The target was the carrier domain of the polyketide synthase-nonribosomal peptide synthetase ffsA from Aspergillus flavipes: RDSTEKLKDIWTQVLGQGMTSLHHIDAQSDFFHVGGSSLALVEVQAKIKTIFQVEVSLVQLFENPTLGAMARMVDPTA

The starting binder was a 120-residue nanobody: DVQLVESGGGLVQAGGSLRLSCAASGFIGSDDLLYWGRQAPGKGREWVSFIFLAINDIAYASSVKGRFTISRDNAKNTLYLQMNNLKPEDTALYYCAKFSVRGGERSSSWGQGTQVTVSS

The predicted pose of the binder on its target:
Amino acid sequence: RDSTEKLKDIWTQVLGQGMTSLHHIDAQSDFFHVGGSSLALVEVQAKIKTIFQVEVSLVQLFENPTLGAMARMVDPTA
Amino acid sequence: DVQLVESGGGLVQAGGSLRLSCAASGFIGSDDLLYWGRQAPGKGREWVSFIFLAINDIAYASSVKGRFTISRDNAKNTLYLQMNNLKPEDTALYYCAKFSVRGGERSSSWGQGTQVTVSS
Repeated sequence: RDSTEKLKDIWTQVLGQGMTSLHHIDAQSDFFHVGGSSLALVEVQAKIKTIFQVEVSLVQLFENPTLGAMARMVDPTA
Repeated sequence: DVQLVESGGGLVQAGGSLRLSCAASGFIGSDDLLYWGRQAPGKGREWVSFIFLAINDIAYASSVKGRFTISRDNAKNTLYLQMNNLKPEDTALYYCAKFSVRGGERSSSWGQGTQVTVSS
């Protein structure tokens, strides 16, 4: 599966009840704009480590919170 | 909205210590992320340490772990970075930052930085 789709699944798991707002998620979608919080981003970081075996800093995620930017952090060929 | 002012930088010999301060003017929320970053001449910015206030989560970059300690004084609205056993590769402009999210909007504040120079 494509890294972007795995990352989209992570966002969906973390955001839970916000799934209807996730129907139109694309590379430009901002995690905080679609309902994410600072605490939710900590969960995203943890799931990225588990699923992609890559450590990304919370600061990187805060500075670059779009789906596309996160996909590039976990898979530079994305 | 928030102004951040760093102080405490200077010239220090390798093995020495410095304590940086970041005084904040304005509101710091419990769901804000406070961090120290640094930038060496001709290099990209790198994060050094952060504290996420809501759960008091603290982390360090691997290059400084065990040598640097981040802390905060709520009463003084001030963030600190205690730097021990300094090395020449720690030479950089050190800056503090605050990231917050309100109503789905991300907001960022940075200080101008304080220079740390470590001589061998």

The site was largely helical, with a hydrophobic surface formed by target F32, L39, V42, L58, V59 and F62, and polar groups at S38, S57 and E63. The nanobody engaged it with all three CDR loops and with framework residues R45 and W47. Positions are numbered sequentially along each chain, not by an antibody scheme. All structures and binding effects described here were computed, not measured.

The first design carried F99→L in CDR3, where the phenylalanine had rested against target F62. With this change, the binder was predicted to attach more firmly. The leucine kept that contact and added target E63, while binder V101 also reached F62. A smaller hydrophobic side chain may have let the loop settle closer. This design became the current lead.

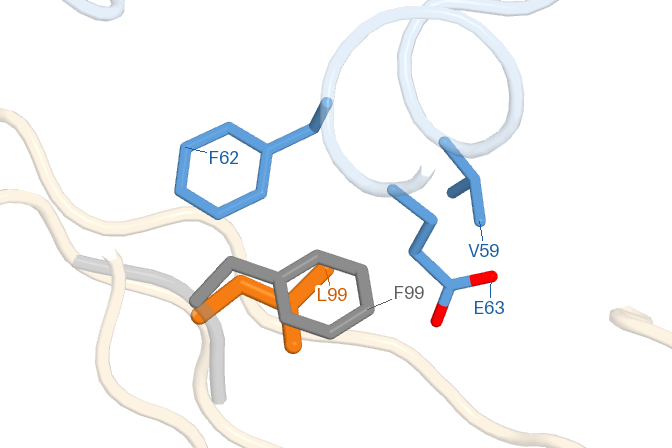
F99→L is shown beside target V59, F62 and E63, with the old side chain gray, the new one orange and target residues blue. Here and below, any dashes link polar atoms that lie close in one sampled model; the text goes by what most predictions agree on, which may be fewer bonds.

S107→G altered a CDR3 serine that had no lasting contact with the target. Predicted affinity held steady. Glycine made no stable contact either, suggesting that the serine hydroxyl mattered little, and the current lead stayed as it was.

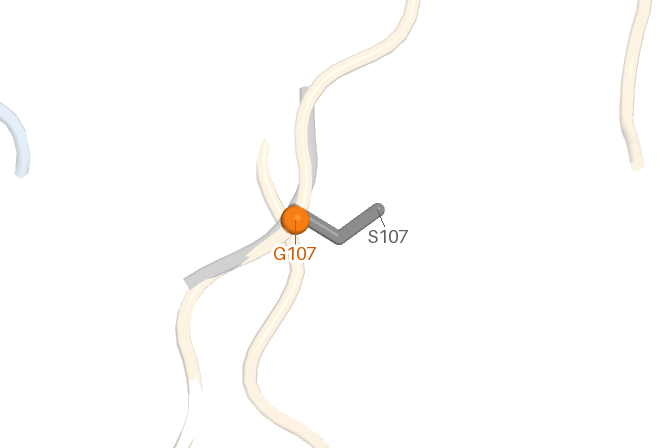
S107→G is shown with no target residue near enough to draw.

L33→Y replaced a CDR1 leucine that lay against target L58 and V59. Computed affinity showed a steep decline from the current lead. No reliable binding pose emerged, so crowding by the larger ring was only a possible explanation. The change was set aside.

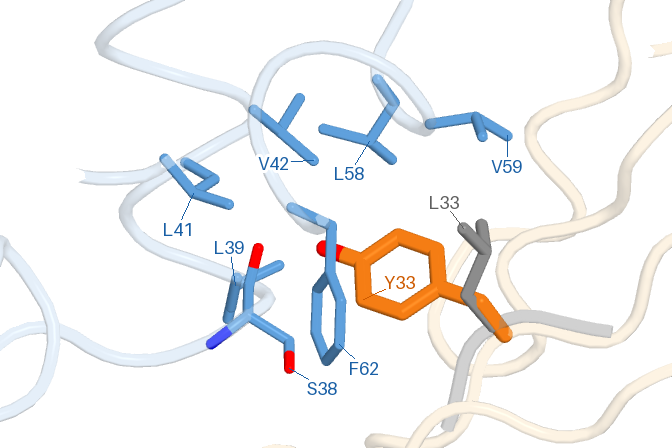
L33→Y is overlaid on the earlier pose, near target S38, L58, V59 and F62.

In CDR2, I55→L reshaped a side chain that touched target V42. Introducing it left modelled affinity about the same. Leucine reached both L39 and V42 on the target, but the two similar hydrophobic residues apparently served equally well, and isoleucine stayed.

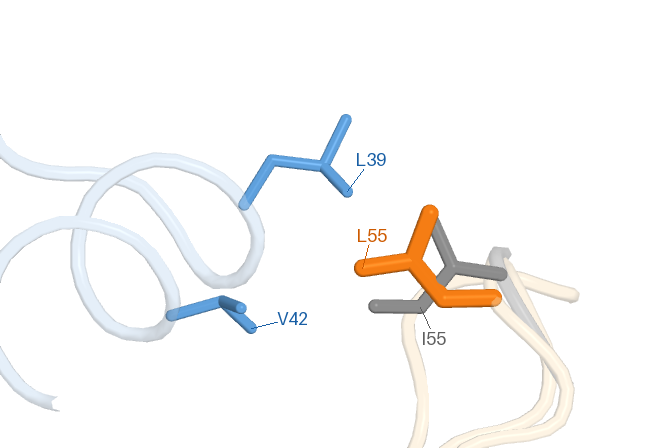
I55→L is shown with target L39 and V42.

G104→V added a side chain to a CDR3 glycine that only grazed target F32 and H33. The predicted interaction suffered. This happened even though valine packed against target H33 and binder R106 gained a hydrogen bond to the backbone of target F62. The contacts did not explain the loss, but the loop may have needed the backbone freedom of glycine, which was retained.

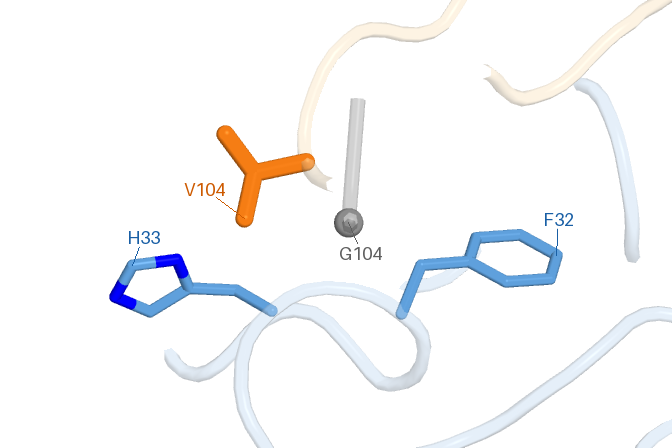
G104→V is shown with target F32 and H33.

The next design combined L33→Y + S100→F + S107→G. In the current lead, L33 contacted target L58 and V59, S100 in CDR3 brushed target F62, and S107 had no steady partner. Predicted binding was better than that of the current lead, and all three changes were carried forward.

The new Y33 hydrogen-bonded to the backbone of target S38 and packed against S38 and F62, using both its hydroxyl and its ring. Binder F100 still only brushed target F62, and G107 made no stable contact. Elsewhere, binder D57 met target L58, binder R106 bonded to the backbone of target F62, and binder W47 stopped packing against target S57. The tyrosine alone had fared badly and the glycine alone had been neutral, so the changes probably depended on one another. S100→F was never tried alone, and no single change could take the credit.

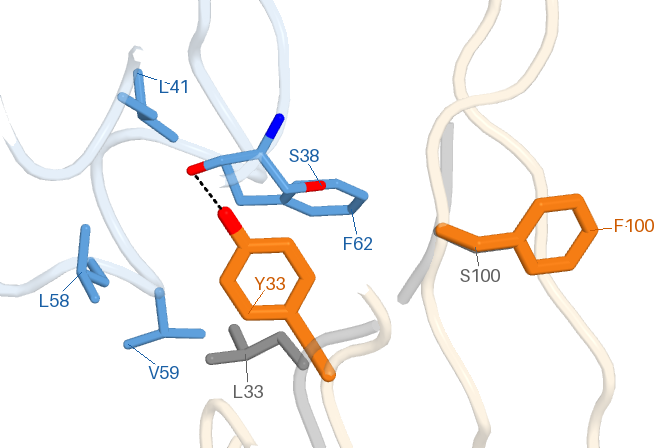
L33→Y and S100→F are shown with target S38, L41, L58, V59 and F62.

F52→W enlarged a CDR2 ring that sat among target S38, L39, V42 and L58. Carrying tryptophan, the binder was expected to attach far less firmly. It could not be placed on the target with confidence. The bulkier ring may not have fitted the space occupied by phenylalanine, which was kept.

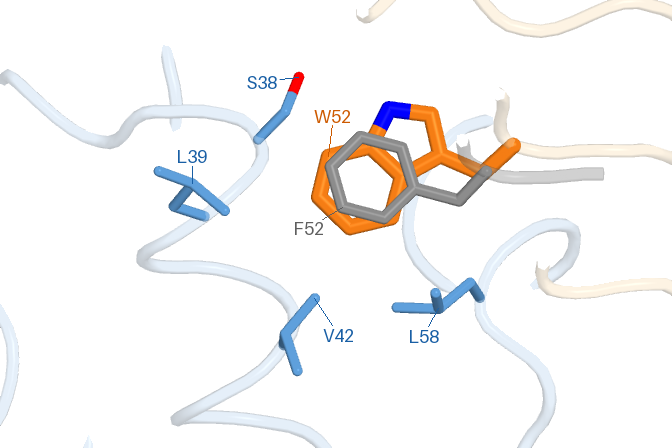
F52→W is shown with target S38, L39, V42 and L58.

G104→V was then tried on the updated lead, where the glycine still skimmed target F32 and H33. Predicted affinity declined sharply, and this time there was no dependable pose. A second loss in a different background strengthened the inference that this loop tolerated a branched residue poorly here. Glycine stayed.

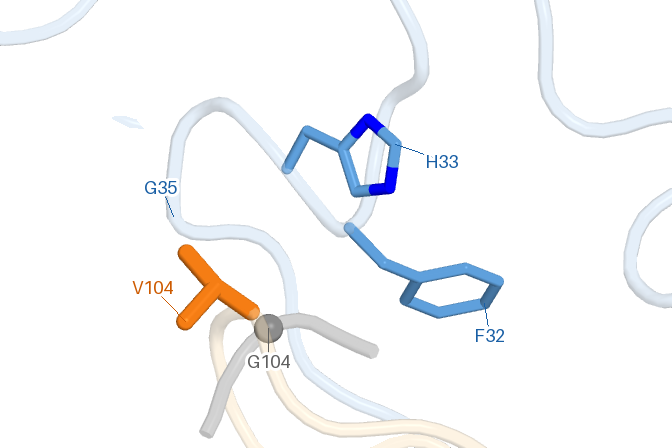
G104→V is overlaid on the earlier pose, near target F32, H33 and G35.

Y35→L replaced a CDR1 tyrosine that packed against target V59 and hydrogen-bonded to target E63. The computed result was an improvement over the current lead, and the change was adopted. Leucine made only slight contact with V59, and the hydrogen bond was gone. Binder W47 and I55 gained packing against target S57 and L39, respectively, while binder F50 lost target V59, and binder F52 and D57 lost target L58. These exchanges did not clearly explain the gain, though a smaller residue may have allowed the binding face to reseat.

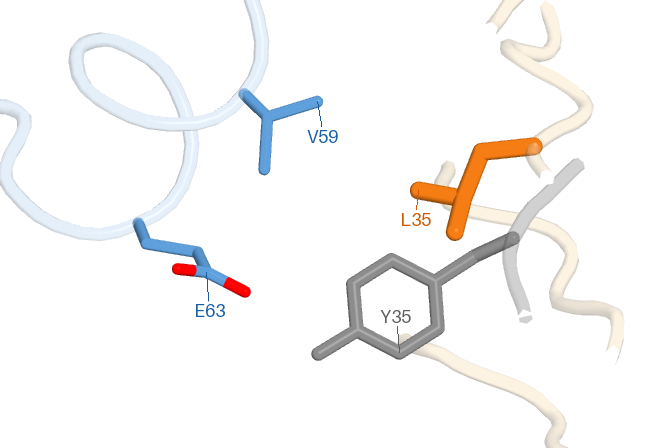
Y35→L is shown with target V59 and E63.

S30→G + I55→F + N56→G spanned CDR1 and CDR2. Of the old residues, only I55 had a steady partner, target L39. Introducing the three changes greatly lowered predicted affinity, and none was kept. No new residue held a contact, although binder F50 regained target V59. Lost packing at position 55 or extra flexibility from two glycines could have been responsible, but the design could not separate them.

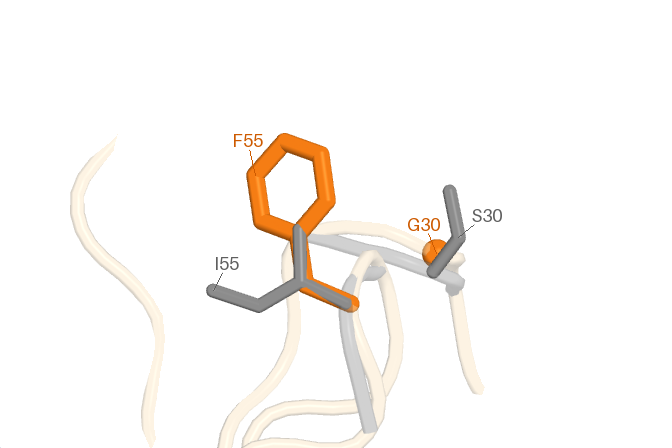
I55→F and S30→G are shown with the old binder overlaid on the new pose and no target residue near enough to draw.

F52→E put a negative charge in place of the ring contacting target S38, L39 and V42. The modelled interaction suffered badly. The binder took a different pose, in which glutamate only grazed target Q45 and L58. Burying a carboxylate against hydrophobic residues is costly, and together with the tryptophan result, this suggested that both size and nonpolar character mattered here. Phenylalanine remained.

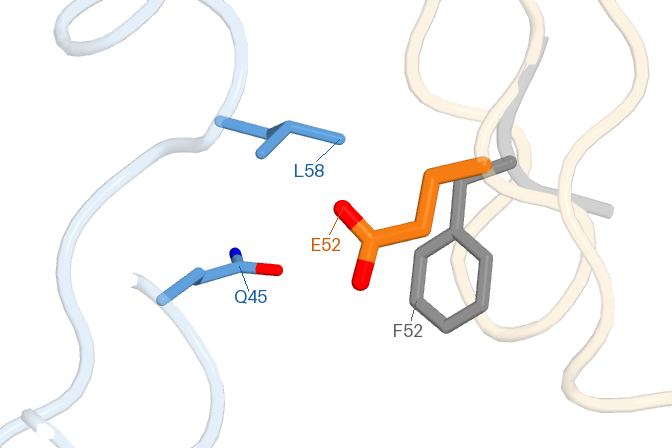
F52→E is shown with target Q45 and L58, the old binder overlaid on the new pose.

E105→R reversed the charge of a CDR3 residue in glancing contact with target H33. Predicted binding was on par with that of the current lead, which was retained. Arginine found no steady partner, while binder F50 gained target V59 and binder I55 lost target L39. Charge at this peripheral position seemed to matter little.

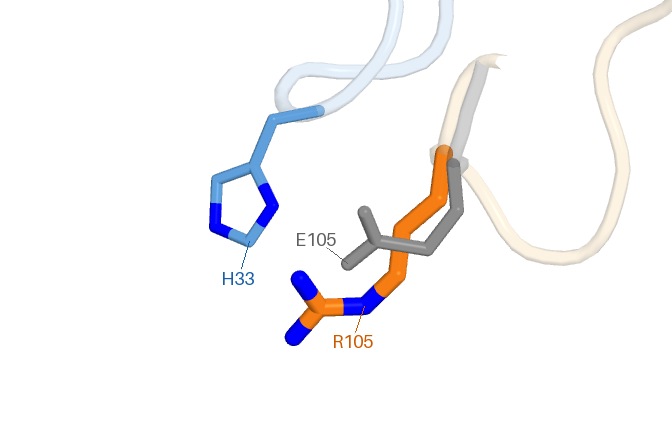
E105→R is shown with target H33.

D57→W replaced a CDR2 aspartate that scarcely reached target V42. With tryptophan, the binder was predicted to attach about as firmly as before. The ring did pack against V42, but its bulk may have offset the value of that contact. The change was not kept.

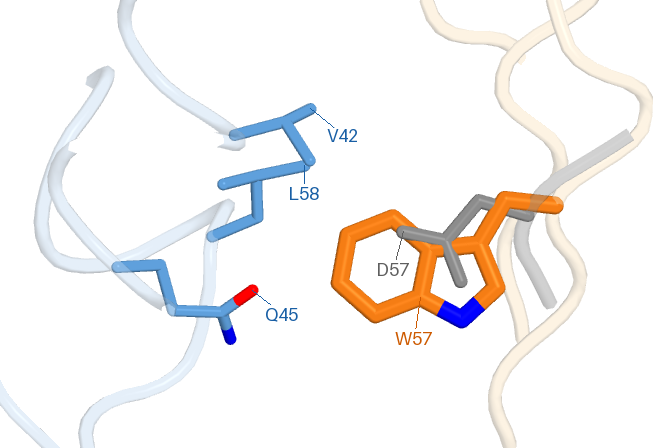
D57→W is shown with target V42, Q45 and L58.

D57→L exchanged the same aspartate, at the edge of target V42, for an aliphatic residue. Predicted affinity improved, and this design became the current lead. Leucine packed against V42, and binder F50 recovered target V59. Since tryptophan had also removed the charge and reached V42, the benefit probably depended on leucine's more compact shape.

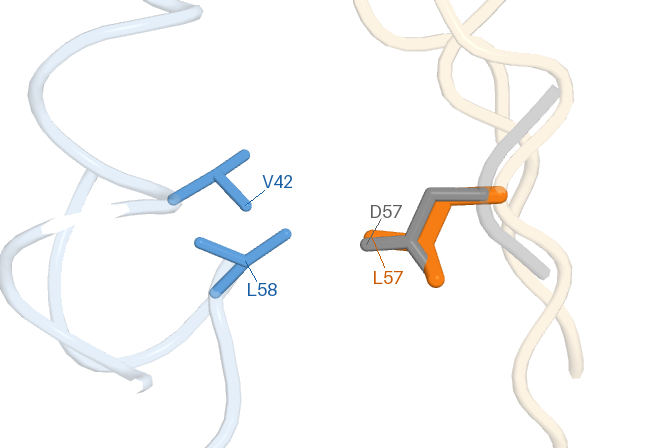
D57→L is shown with target V42 and L58.

G107→I placed a branched side chain where the CDR3 glycine lightly touched target F62. Computed affinity marked a decline from the current lead, so glycine stayed. Isoleucine's contact with F62 was just as faint. Serine and glycine had earlier performed alike, so the loop may simply have preferred a small residue here.

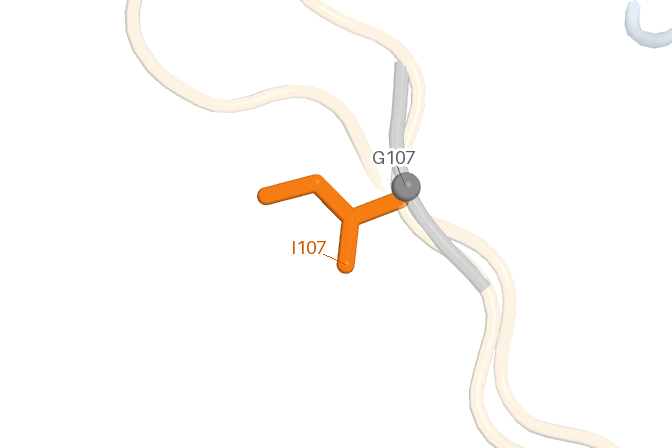
G107→I is shown with no target residue near enough to draw.

D31→N neutralized a CDR1 residue whose backbone hydrogen-bonded to target S38. Introducing it preserved predicted affinity, and the current lead was unchanged. Asparagine made the same bond, as might be expected of a contact that did not use the side chain.

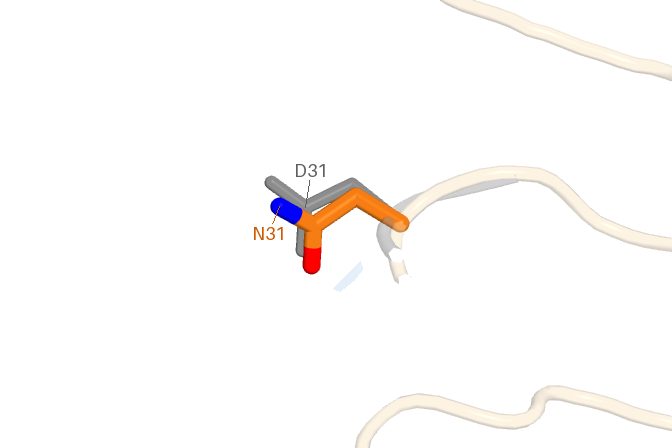
D31→N is shown with no target residue near enough to draw.

The best design overall carried L33→Y + Y35→L + D57→L + F99→L + S100→F + S107→G. It was predicted to bind far better than the starting nanobody, and its interface was modelled with confidence.

Its sequence was: DVQLVESGGGLVQAGGSLRLSCAASGFIGSDDYLLWGRQAPGKGREWVSFIFLAINLIAYASSVKGRFTISRDNAKNTLYLQMNNLKPEDTALYYCAKLFVRGGERGSSWGQGTQVTVSS

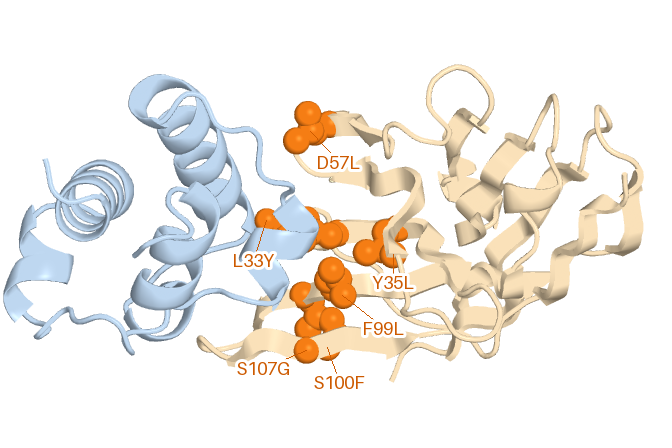
The final complex is shown with the target pale blue, the binder pale orange and side chains that differ from the start as orange spheres.

For this target, the predictions favored closely fitted hydrophobic side chains over sheer bulk. Binder F52, an aliphatic residue at 55 and leucine at 57 covered the patch around target L39 and V42, while binder W47 and F50 covered target S57, L58 and V59. Binder Y33, L99, V101 and R106 gathered around target F62, the last two also reaching target F32. Hydrogen bonds ran through backbone atoms, from binder D31 and Y33 to target S38, and from binder R106 to target F62 and E63.

The predictions preferred leucine to the original aromatics at binder positions 35 and 99, and favored Y33 only in the company of F100 and G107. They were indifferent to the charge changes tried at binder positions 31 and 105. They argued against tryptophan or glutamate at 52, valine at 104, isoleucine at 107, and phenylalanine at 55 combined with glycines at 30 and 56.